# Reading the binding surface of an EthD domain, mutant by mutant

An arginine sits on a loop of our target, an EthD domain-containing protein from Pseudomonadota. It brings a positive charge to a site with many hydrophobic side chains, which we approach with a 92-residue minibinder. All structures and binding effects here are computed predictions, with no laboratory measurements behind them.

Target sequence: MIKILCFLRRKDGMTLAEFKAYYENNHAPLIKRLLPFYDSYKRNFAAEVQNYATGHIDNKAAGARDFDVVTELTFSSQENYQKMIDALSDPVIGGEIARDEENIFDRDDIRVFLVEECE

Starting binder: GLPKEYKFSLTVKDKDGNIFIGTVIVKLGHAGLVQVIDKNGDSQLFILKLDKNFNPSVWSFSDKPLEVYVKLLNSDKKMEEKKVELKKAAVF

Predicted structure:
């Protein structure tokens, strides 16, 4: 299993609600159409309210959030992963997606990680 | 014969002089993800593609101002280390 995590922030001037709506109604459908090589494609939006406390935990990041969404992709095969990465370097496919990013993401704050998922 | 695998190093320098180094193995005409890690354990991902004319191109997921150099490590072909212009990677 290959897993990629993307930590993303909305562009200036968007609310979280506007960001989620654009992502789910525009960007995610574009990704599903152009890059259909994943086994799982999930967008985990940060909740607007982050205040919680348990006995030993206080969420001090509630007012200074580091990300607006964590997007994850999984691949069950090396072949499909390779197709995804090759497609990202395709100027037509990559260009169409990059143009849509200008409507939604703060491009100075994109972080992408290849991760090992343990169970 | 069978498609050869080519190992490249990426050397990434940021504006503060920090250096990040990573390696990747790619086949001709294909791309790979490159993780680069500095001495402090901080990492960034890049895409390196080796086109069919044996020219490498590099994409970054970040708009940070970086200098990137590529070097071929494991081939009968000789390629001098060279600076490459970063392309901006699309995200999911």
């Amino acid at each position: 299993m290959i897993k990629i995590l993307c930590f993303l922030r909305r562009k200036d001037g968007m609310t979280l609600a506007e960001f989620k709506a654009y992502y789910e109604n525009n960007h995610a459908p574009l990704i599903k159409r152009l890059l259909p090589f994943y086994d799982s494609y999930k967008r985990n939006f940060a909740a607007e309210v982050q205040n919680y406390a348990t006995g030993h935990i206080d969420n001090k990041a509630a007012g200074a959030r580091d990300f607006d969404v964590v997007t994850e992709l999984t691949f069950s095969s090396q072949e499909n992963y390779q197709k995804m990465i090759d497609a990202l370097s395709d100027p037509v496919i990559g260009g169409e997606i990059a143009r849509d990013e200008e409507n939604i993401f703060d491009r100075d704050d994109i972080r992408v990680f290849l991760v090992e998922e343990c169970e | 014969g069978l498609p050869k695998e080519y190992k490249f190093s990426l050397t990434v320098k940021d504006k503060d002089g920090n250096i990040f180094i990573g390696t990747v193995i790619v086949k001709l005409g294909h791309a790979g993800l490159v993780q680069v890690i500095d001495k402090n354990g901080d990492s960034q991902l890049f895409i390196l593609k080796l086109d069919k004319n044996f020219n490498p191109s590099v994409w970054s997921f970040s708009d940070k101002p970086l200098e990137v150099y590529v070097k071929l490590l494991n081939s009968d072909k000789k390629m001098e280390e060279k600076k490459v212009e970063l392309k901006k990677a699309a995200v999911f």

The arginine is the target's Arg107, and it forms a salt bridge with the binder's Asp63. Nearby, the binder's C-terminal tail reaches in among the target's helices and strands. Every mutation is made in the binder, and each mutant is built on and compared with the best design so far, called the reference.

## A90Y and F92V

In the binder's tail, Ala90 rests on the target's Ile97, while Phe92 nestles among the target's Cys6, Leu35, Leu73, Met84 and Leu88. Is the double mutant predicted to bind worse?

Result: Yes, worse. Tyr90 spreads over the target's Leu88, Gly94, Ile97 and Ala98, but Val92 packs only against Ile31 and Leu73. An underfilled pocket may be the cost, though the two mutations cannot be separated.

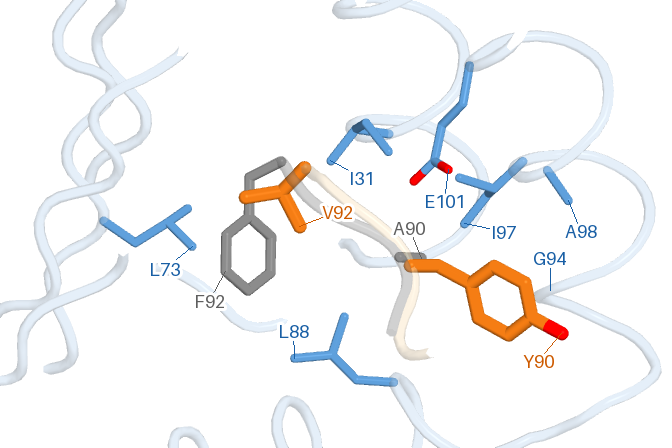
A90Y and F92V near the target's Ile31, Leu73, Leu88 and Ile97, with old side chains gray, new ones orange and target residues blue. The close-ups each come from a single predicted structure, whose polar contacts are dashed; the text goes by what most predictions agree on, which may be fewer bonds.

## F61L and F92Y

The binder's Phe61 lies in a loop against the target's Val112, and Phe92 occupies its hydrophobic pocket. Would this mutant be expected to bind less well than the reference?

Result: Yes, far less well. No reliable bound arrangement emerges, so there are no new contacts to inspect and neither mutation can be singled out.

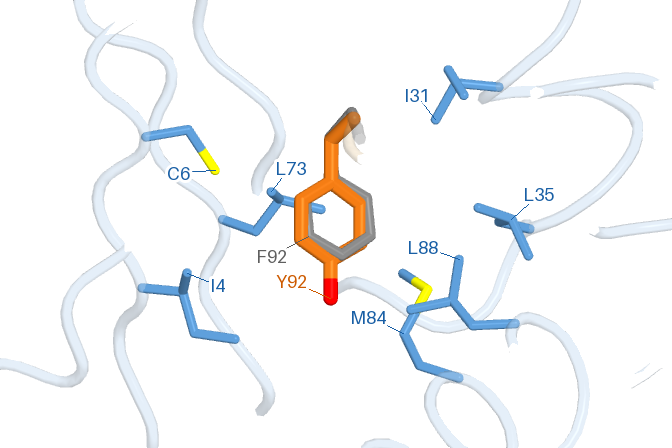
F92Y among the target's Cys6, Leu35, Leu73, Met84 and Leu88.

## L33K

Leu33, on the binder's third strand, leans on the target's helical Tyr81 and Ile85. Does L33K do anything to predicted binding?

Result: Yes, it weakens it greatly. The mutant cannot be placed on the target with confidence. Burying a charge is costly, and this hydrophobic patch probably offers lysine no compensation.

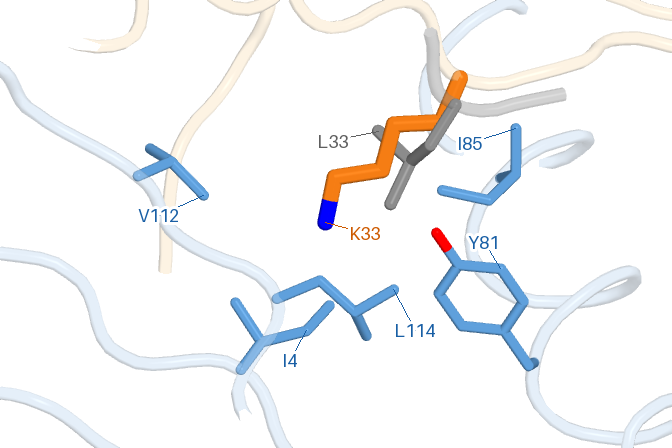
L33K beside the target's Tyr81, Ile85 and Leu114.

## L33Y

Here the same leucine, packed against the target's Tyr81 and Ile85, becomes aromatic. Is this a stronger or a weaker predicted binder than the reference?

Result: A weaker one. Tyr33 keeps both neighbors and reaches the target's Ile4, but the binder's Asp63 stops packing against Arg107. The bulky, rigid ring may shift how the binder sits.

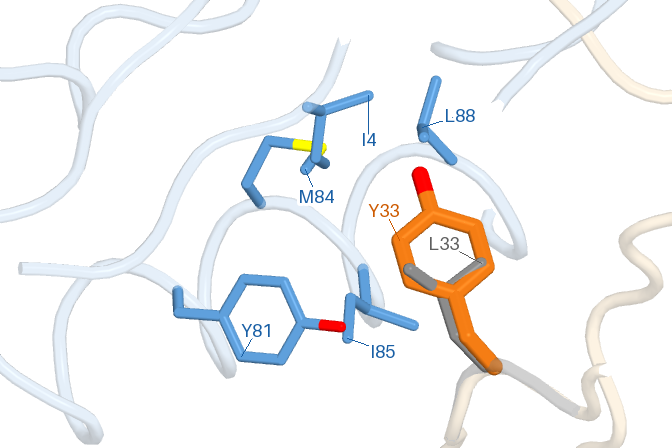
L33Y with the target's Ile4, Tyr81 and Ile85.

## I37V

Ile37, also on the binder's third strand, makes no lasting contact with the target. Is the slightly smaller valine going to bind worse in the model?

Result: No, better. Val37 also stays clear of the target, so contacts do not explain the gain. I37V joins the reference.

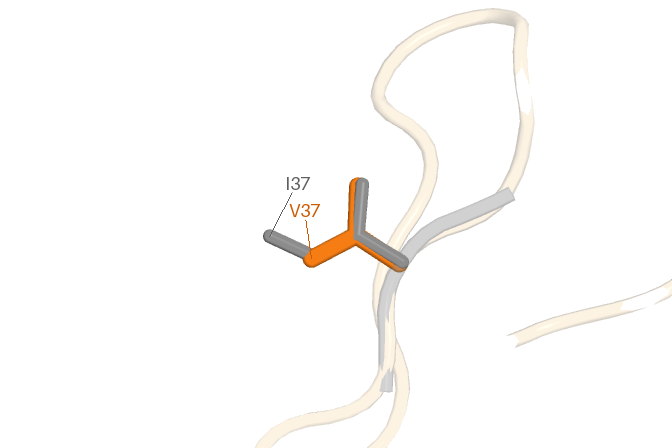
I37V, with no target residue close enough to draw.

## N53D

Asn53 sits in a binder loop with no steady partner on the target, and aspartate adds a negative charge there. Would the mutant be predicted to bind less well?

Result: No, about as well. Asp53 finds no partner either, which likely explains the indifference. The reference keeps asparagine.

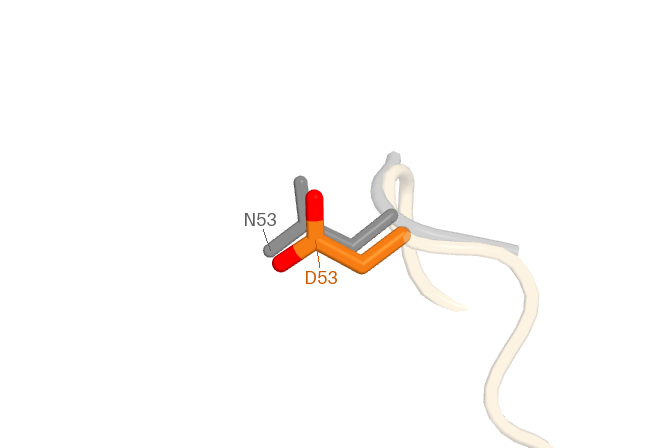
N53D, with no target residue within drawing range.

## K64V and A89Q

The binder's Lys64 only grazes the target's Asp108, while Ala89, in the tail, hydrogen-bonds through its backbone to Arg107. Do these mutations change computed binding at all?

Result: Yes, they weaken it sharply. Val64 still grazes Asp108, and Gln89 keeps the Arg107 bond while packing on the target's Leu88 and bonding to its backbone. However, the binder's Lys49 and Trp59 lose the target's Ser89, and Phe92 loses Cys6. The binder may have shifted, and either mutation could be responsible.

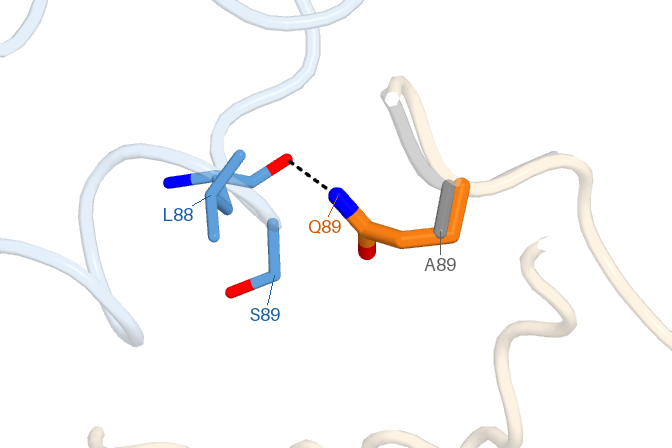
A89Q next to the target's Leu88 and Ser89.

## F92L

The binder's Phe92 touches the target's Cys6, Leu35, Leu73, Met84 and Leu88, and its backbone bonds to Tyr23 and Tyr41. Does leucine here make a stronger or a weaker predicted binder?

Result: A weaker one. The backbone bonds survive, but Leu92 packs only on Ile31 and Leu73, just as valine did. The binder's Leu45 also loses the target's Phe113. Smaller aliphatic side chains seem unable to fill the pocket.

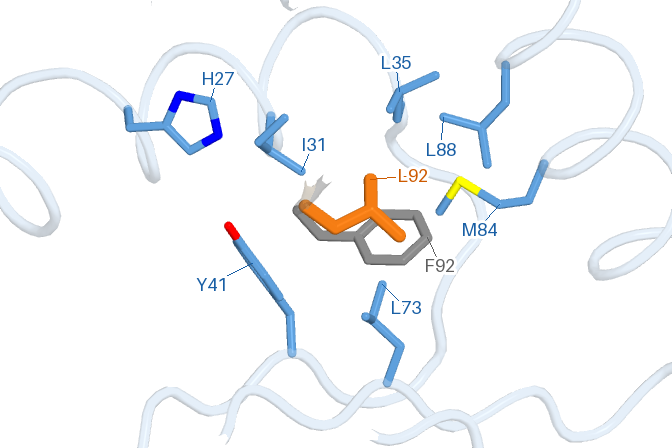
F92L among the target's Ile31, Leu35, Leu73, Met84 and Leu88.

## L33M

In the current reference, the binder's Leu33 touches the target's Tyr81, Ile85 and Leu114. Is a methionine mutant predicted to bind worse?

Result: No, about equally. Met33 holds only Ile85, and the binder's His30 stops packing on Asp86, but its Ser62 and Lys64 pick up contacts with the target's Arg107 and Asp108. Being flexible and nonpolar, methionine probably fits where a charge or a ring does not. Leucine stays.

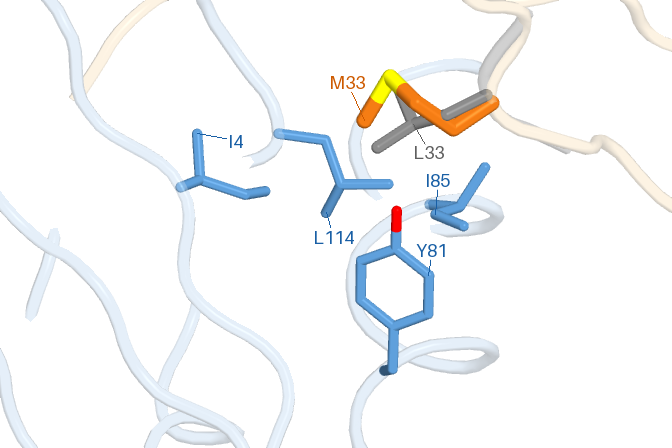
L33M near the target's Tyr81, Ile85 and Leu114.

## F92Y

This mutation on its own adds a hydroxyl to the binder ring that sits among the target's Cys6, Leu35, Leu73, Met84 and Leu88. Would we expect it to bind less well than the reference?

Result: Yes, far less well. Tyr92 keeps the backbone bonds and most of the packing, but loses Leu35, and the binder's Phe61 loses a backbone bond to Arg107. The pocket likely has neither room nor a partner for the hydroxyl. This mutation could account for the earlier F61L and F92Y result by itself.

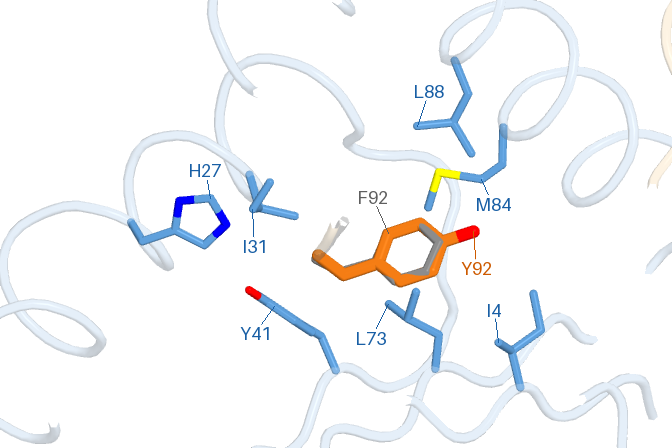
F92Y with the target's Tyr41, Leu73, Met84 and Leu88.

## F61Y

The binder's Phe61 packs on the target's Val112 and bonds through its backbone to Arg107. Does a hydroxyl on this ring affect predicted binding?

Result: Yes, it weakens it. Tyr61 trades both contacts for the target's Ile110. Elsewhere, the binder's Leu33, Leu45 and Val91 lose contacts with Leu114, Phe113 and His27, respectively. Accommodating the hydroxyl may unsettle the wider interface.

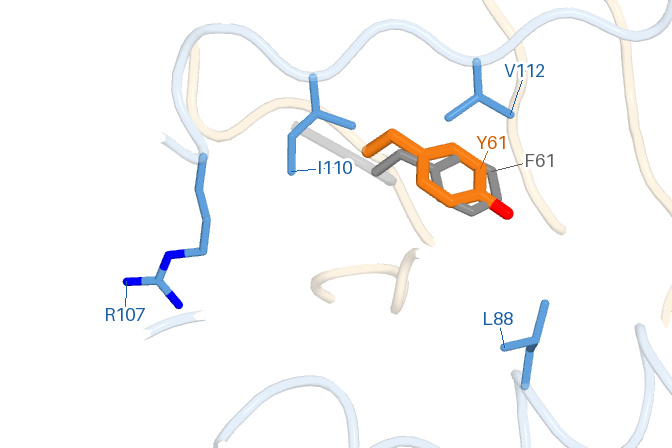
F61Y beside the target's Arg107, Ile110 and Val112.

## K27V and S62N

Both positions lie in binder loops. Lys27 has no steady target contact, and Ser62 just brushes the target's Arg107, Asp108 and Ile110. Is the double mutant a stronger or a weaker binder in the model?

Result: A stronger one. Asn62 packs on Ile110 and hydrogen-bonds to its backbone, while Val27 stays off the target and the binder's Lys49 loses Ser89. The longer amide's reach is a plausible cause, but neither mutation is tested alone. Both join the reference.

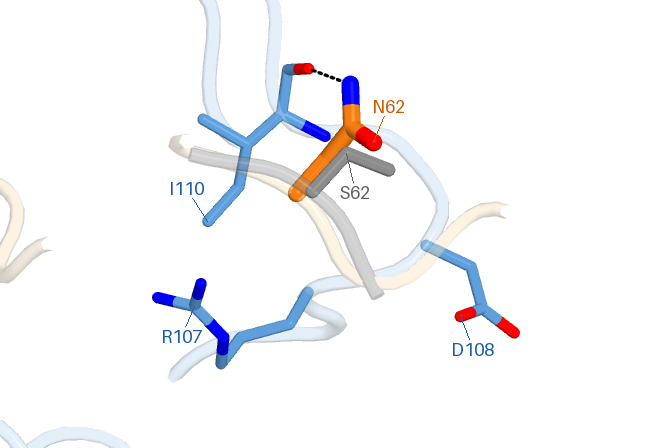
S62N against the target's Arg107, Asp108 and Ile110.

## H30K

His30, on the binder's third strand, packs against the target's Asp86 and hydrogen-bonds to it. Is a lysine mutant going to bind worse by prediction?

Result: Yes, worse. Lys30 forms a salt bridge with Asp86, but the packing disappears. A charge pair on a flexible side chain may be worth less than histidine's close fit.

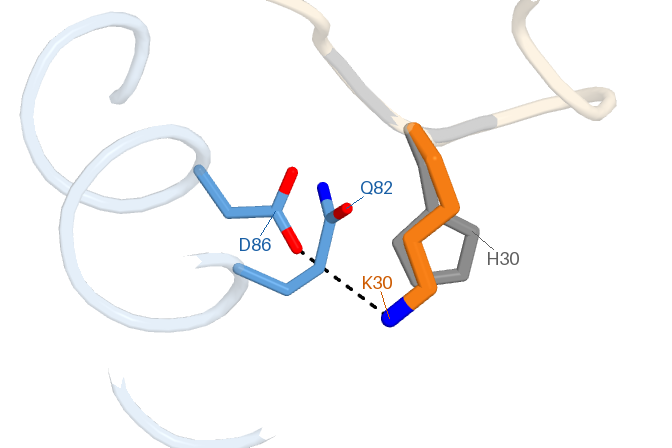
H30K near the target's Gln82 and Asp86.

## Q35F and V91T

Gln35, on the same binder strand, skims the target's Leu114. In the tail, Val91 packs on the target's Leu8, Glu101, Phe105 and Ile110, with backbone bonds to His27 and Glu101. Would this mutant be predicted to bind less well?

Result: Yes, far less well. Phe35 makes no stable contact. Thr91 gains a side-chain bond to Glu101 but loses Leu8, Phe105 and His27, and the binder's Leu45, Phe61 and Asn62 also shed contacts. A polar group may suit this niche poorly, though Q35F could contribute.

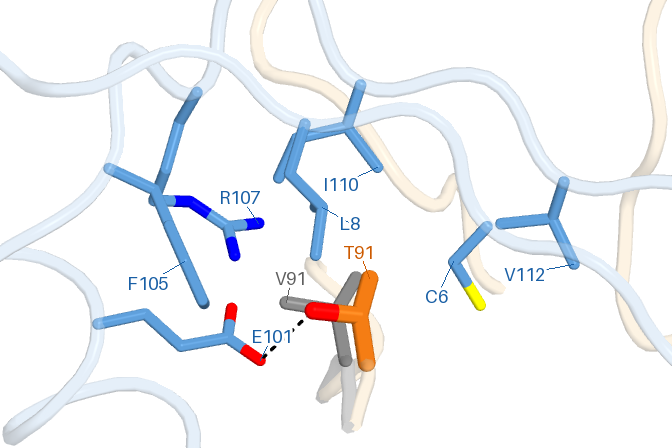
V91T among the target's Leu8, Glu101, Phe105 and Ile110.

## V91E

Here glutamate replaces the binder valine lodged among the target's Leu8, Glu101, Phe105 and Ile110. Does that matter for computed binding?

Result: Yes, it weakens it severely. No trustworthy complex is predicted. The carboxylate would probably be buried among nonpolar groups and repelled by Glu101.

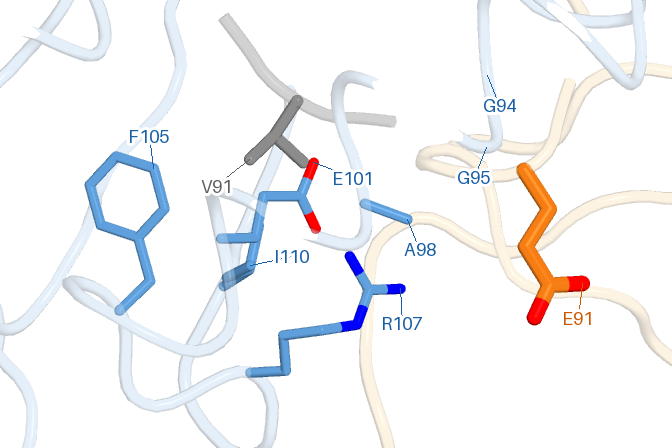
V91E laid onto the reference's pose, near the target's Glu101, Phe105, Arg107 and Ile110.

## D63N

The binder's Asp63 meets the target's Arg107 through packing, a backbone hydrogen bond and a salt bridge, but also lies near the negative Asp108. Does neutral asparagine make a stronger or a weaker predicted binder?

Result: Neither, it binds equivalently. Asn63 still packs on Arg107, gives up the bonds to it and hydrogen-bonds to Asp108 instead. Lost attraction and relieved repulsion may cancel. The reference keeps aspartate.

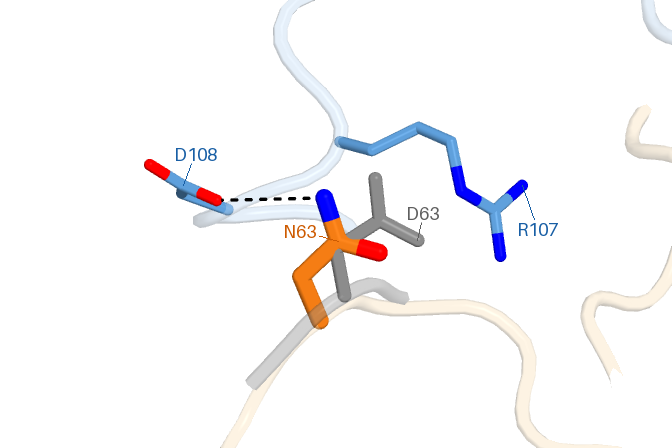
D63N beside the target's Arg107 and Asp108.

## W59Y

Trp59, on the binder's fifth strand, rests against the target's Ser89. Is the tyrosine mutant expected to bind worse?

Result: No, better. Tyr59 keeps that packing and hydrogen-bonds to the Ser89 backbone. The binder's Ile47 also gains the target's Ile85, and its Lys88 packs on Arg107 despite their like charges. Here a hydroxyl finds a partner, which likely helps. W59Y joins the reference.

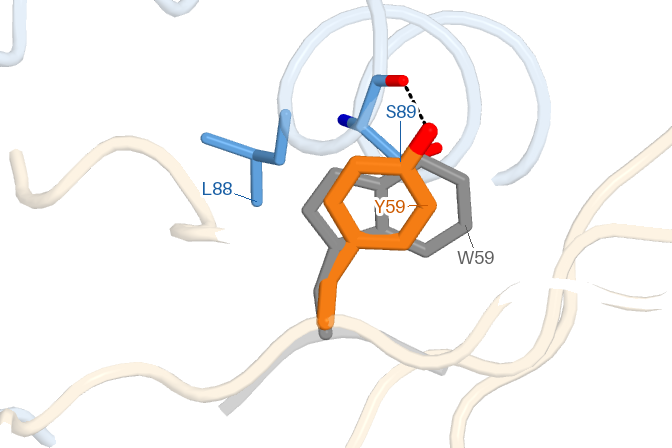
W59Y with the target's Leu88 and Ser89.

## V91L

The binder's Val91 now packs on the target's Glu101, Phe105 and Ile110. Would the larger leucine be predicted to bind less well?

Result: No, about as well. Leu91 keeps those neighbors and the backbone bonds to His27 and Glu101, and also reaches Leu8 and Arg107. The niche seems to accept a little more nonpolar bulk without rewarding it. Valine stays.

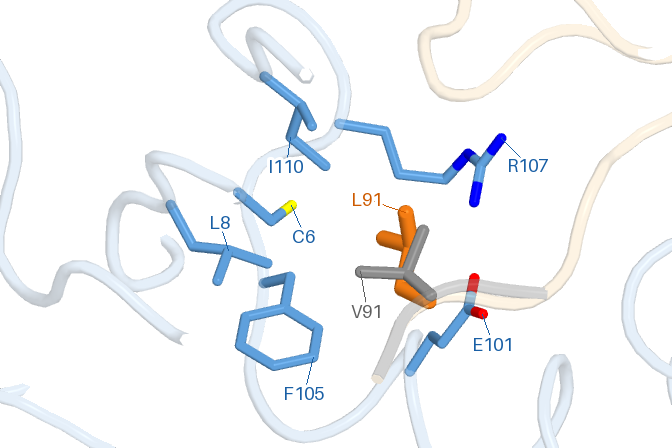
V91L among the target's Leu8, Glu101, Phe105, Arg107 and Ile110.

## The resulting design

The best design carries K27V, I37V, W59Y and S62N. It is predicted to bind far better than the starting binder, and its interface is modelled with confidence.

Final binder: GLPKEYKFSLTVKDKDGNIFIGTVIVVLGHAGLVQVVDKNGDSQLFILKLDKNFNPSVYSFNDKPLEVYVKLLNSDKKMEEKKVELKKAAVF

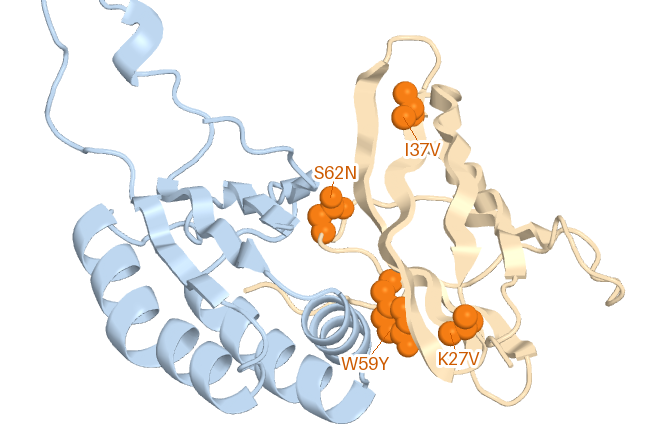
The whole final complex, with the target pale blue, the binder pale orange and the side chains that differ from the start as orange spheres.

## What this target wants

The predictions favor a hydrophobic binder tail whose backbone bonds to the target's Tyr23, His27, Tyr41 and Glu101. Binder position 92 does best with phenylalanine, as leucine appears too small and tyrosine's hydroxyl is heavily penalized. Position 91 takes valine or leucine. Avoid glutamate there, and treat threonine with suspicion.

Along the target helix bearing Tyr81, Ile85, Asp86 and Ser89, the predictions favor leucine or methionine at binder position 33 over tyrosine and especially lysine. They prefer histidine to lysine at 30, and tyrosine to tryptophan at 59, where it can reach the target's backbone. The binder's Leu45 and Ile47 add hydrophobic packing, though neither is varied.

Around the target's Arg107, the models favor phenylalanine over tyrosine at binder position 61, and either aspartate or asparagine at 63. Asparagine at 62 is worth keeping together with Val27, as is Val37, whose predicted benefit is unexplained. Overall, the predictions reward snug nonpolar packing and hydrogen bonds to the target's backbone more than salt bridges, and they disfavor polar groups in the hydrophobic pockets.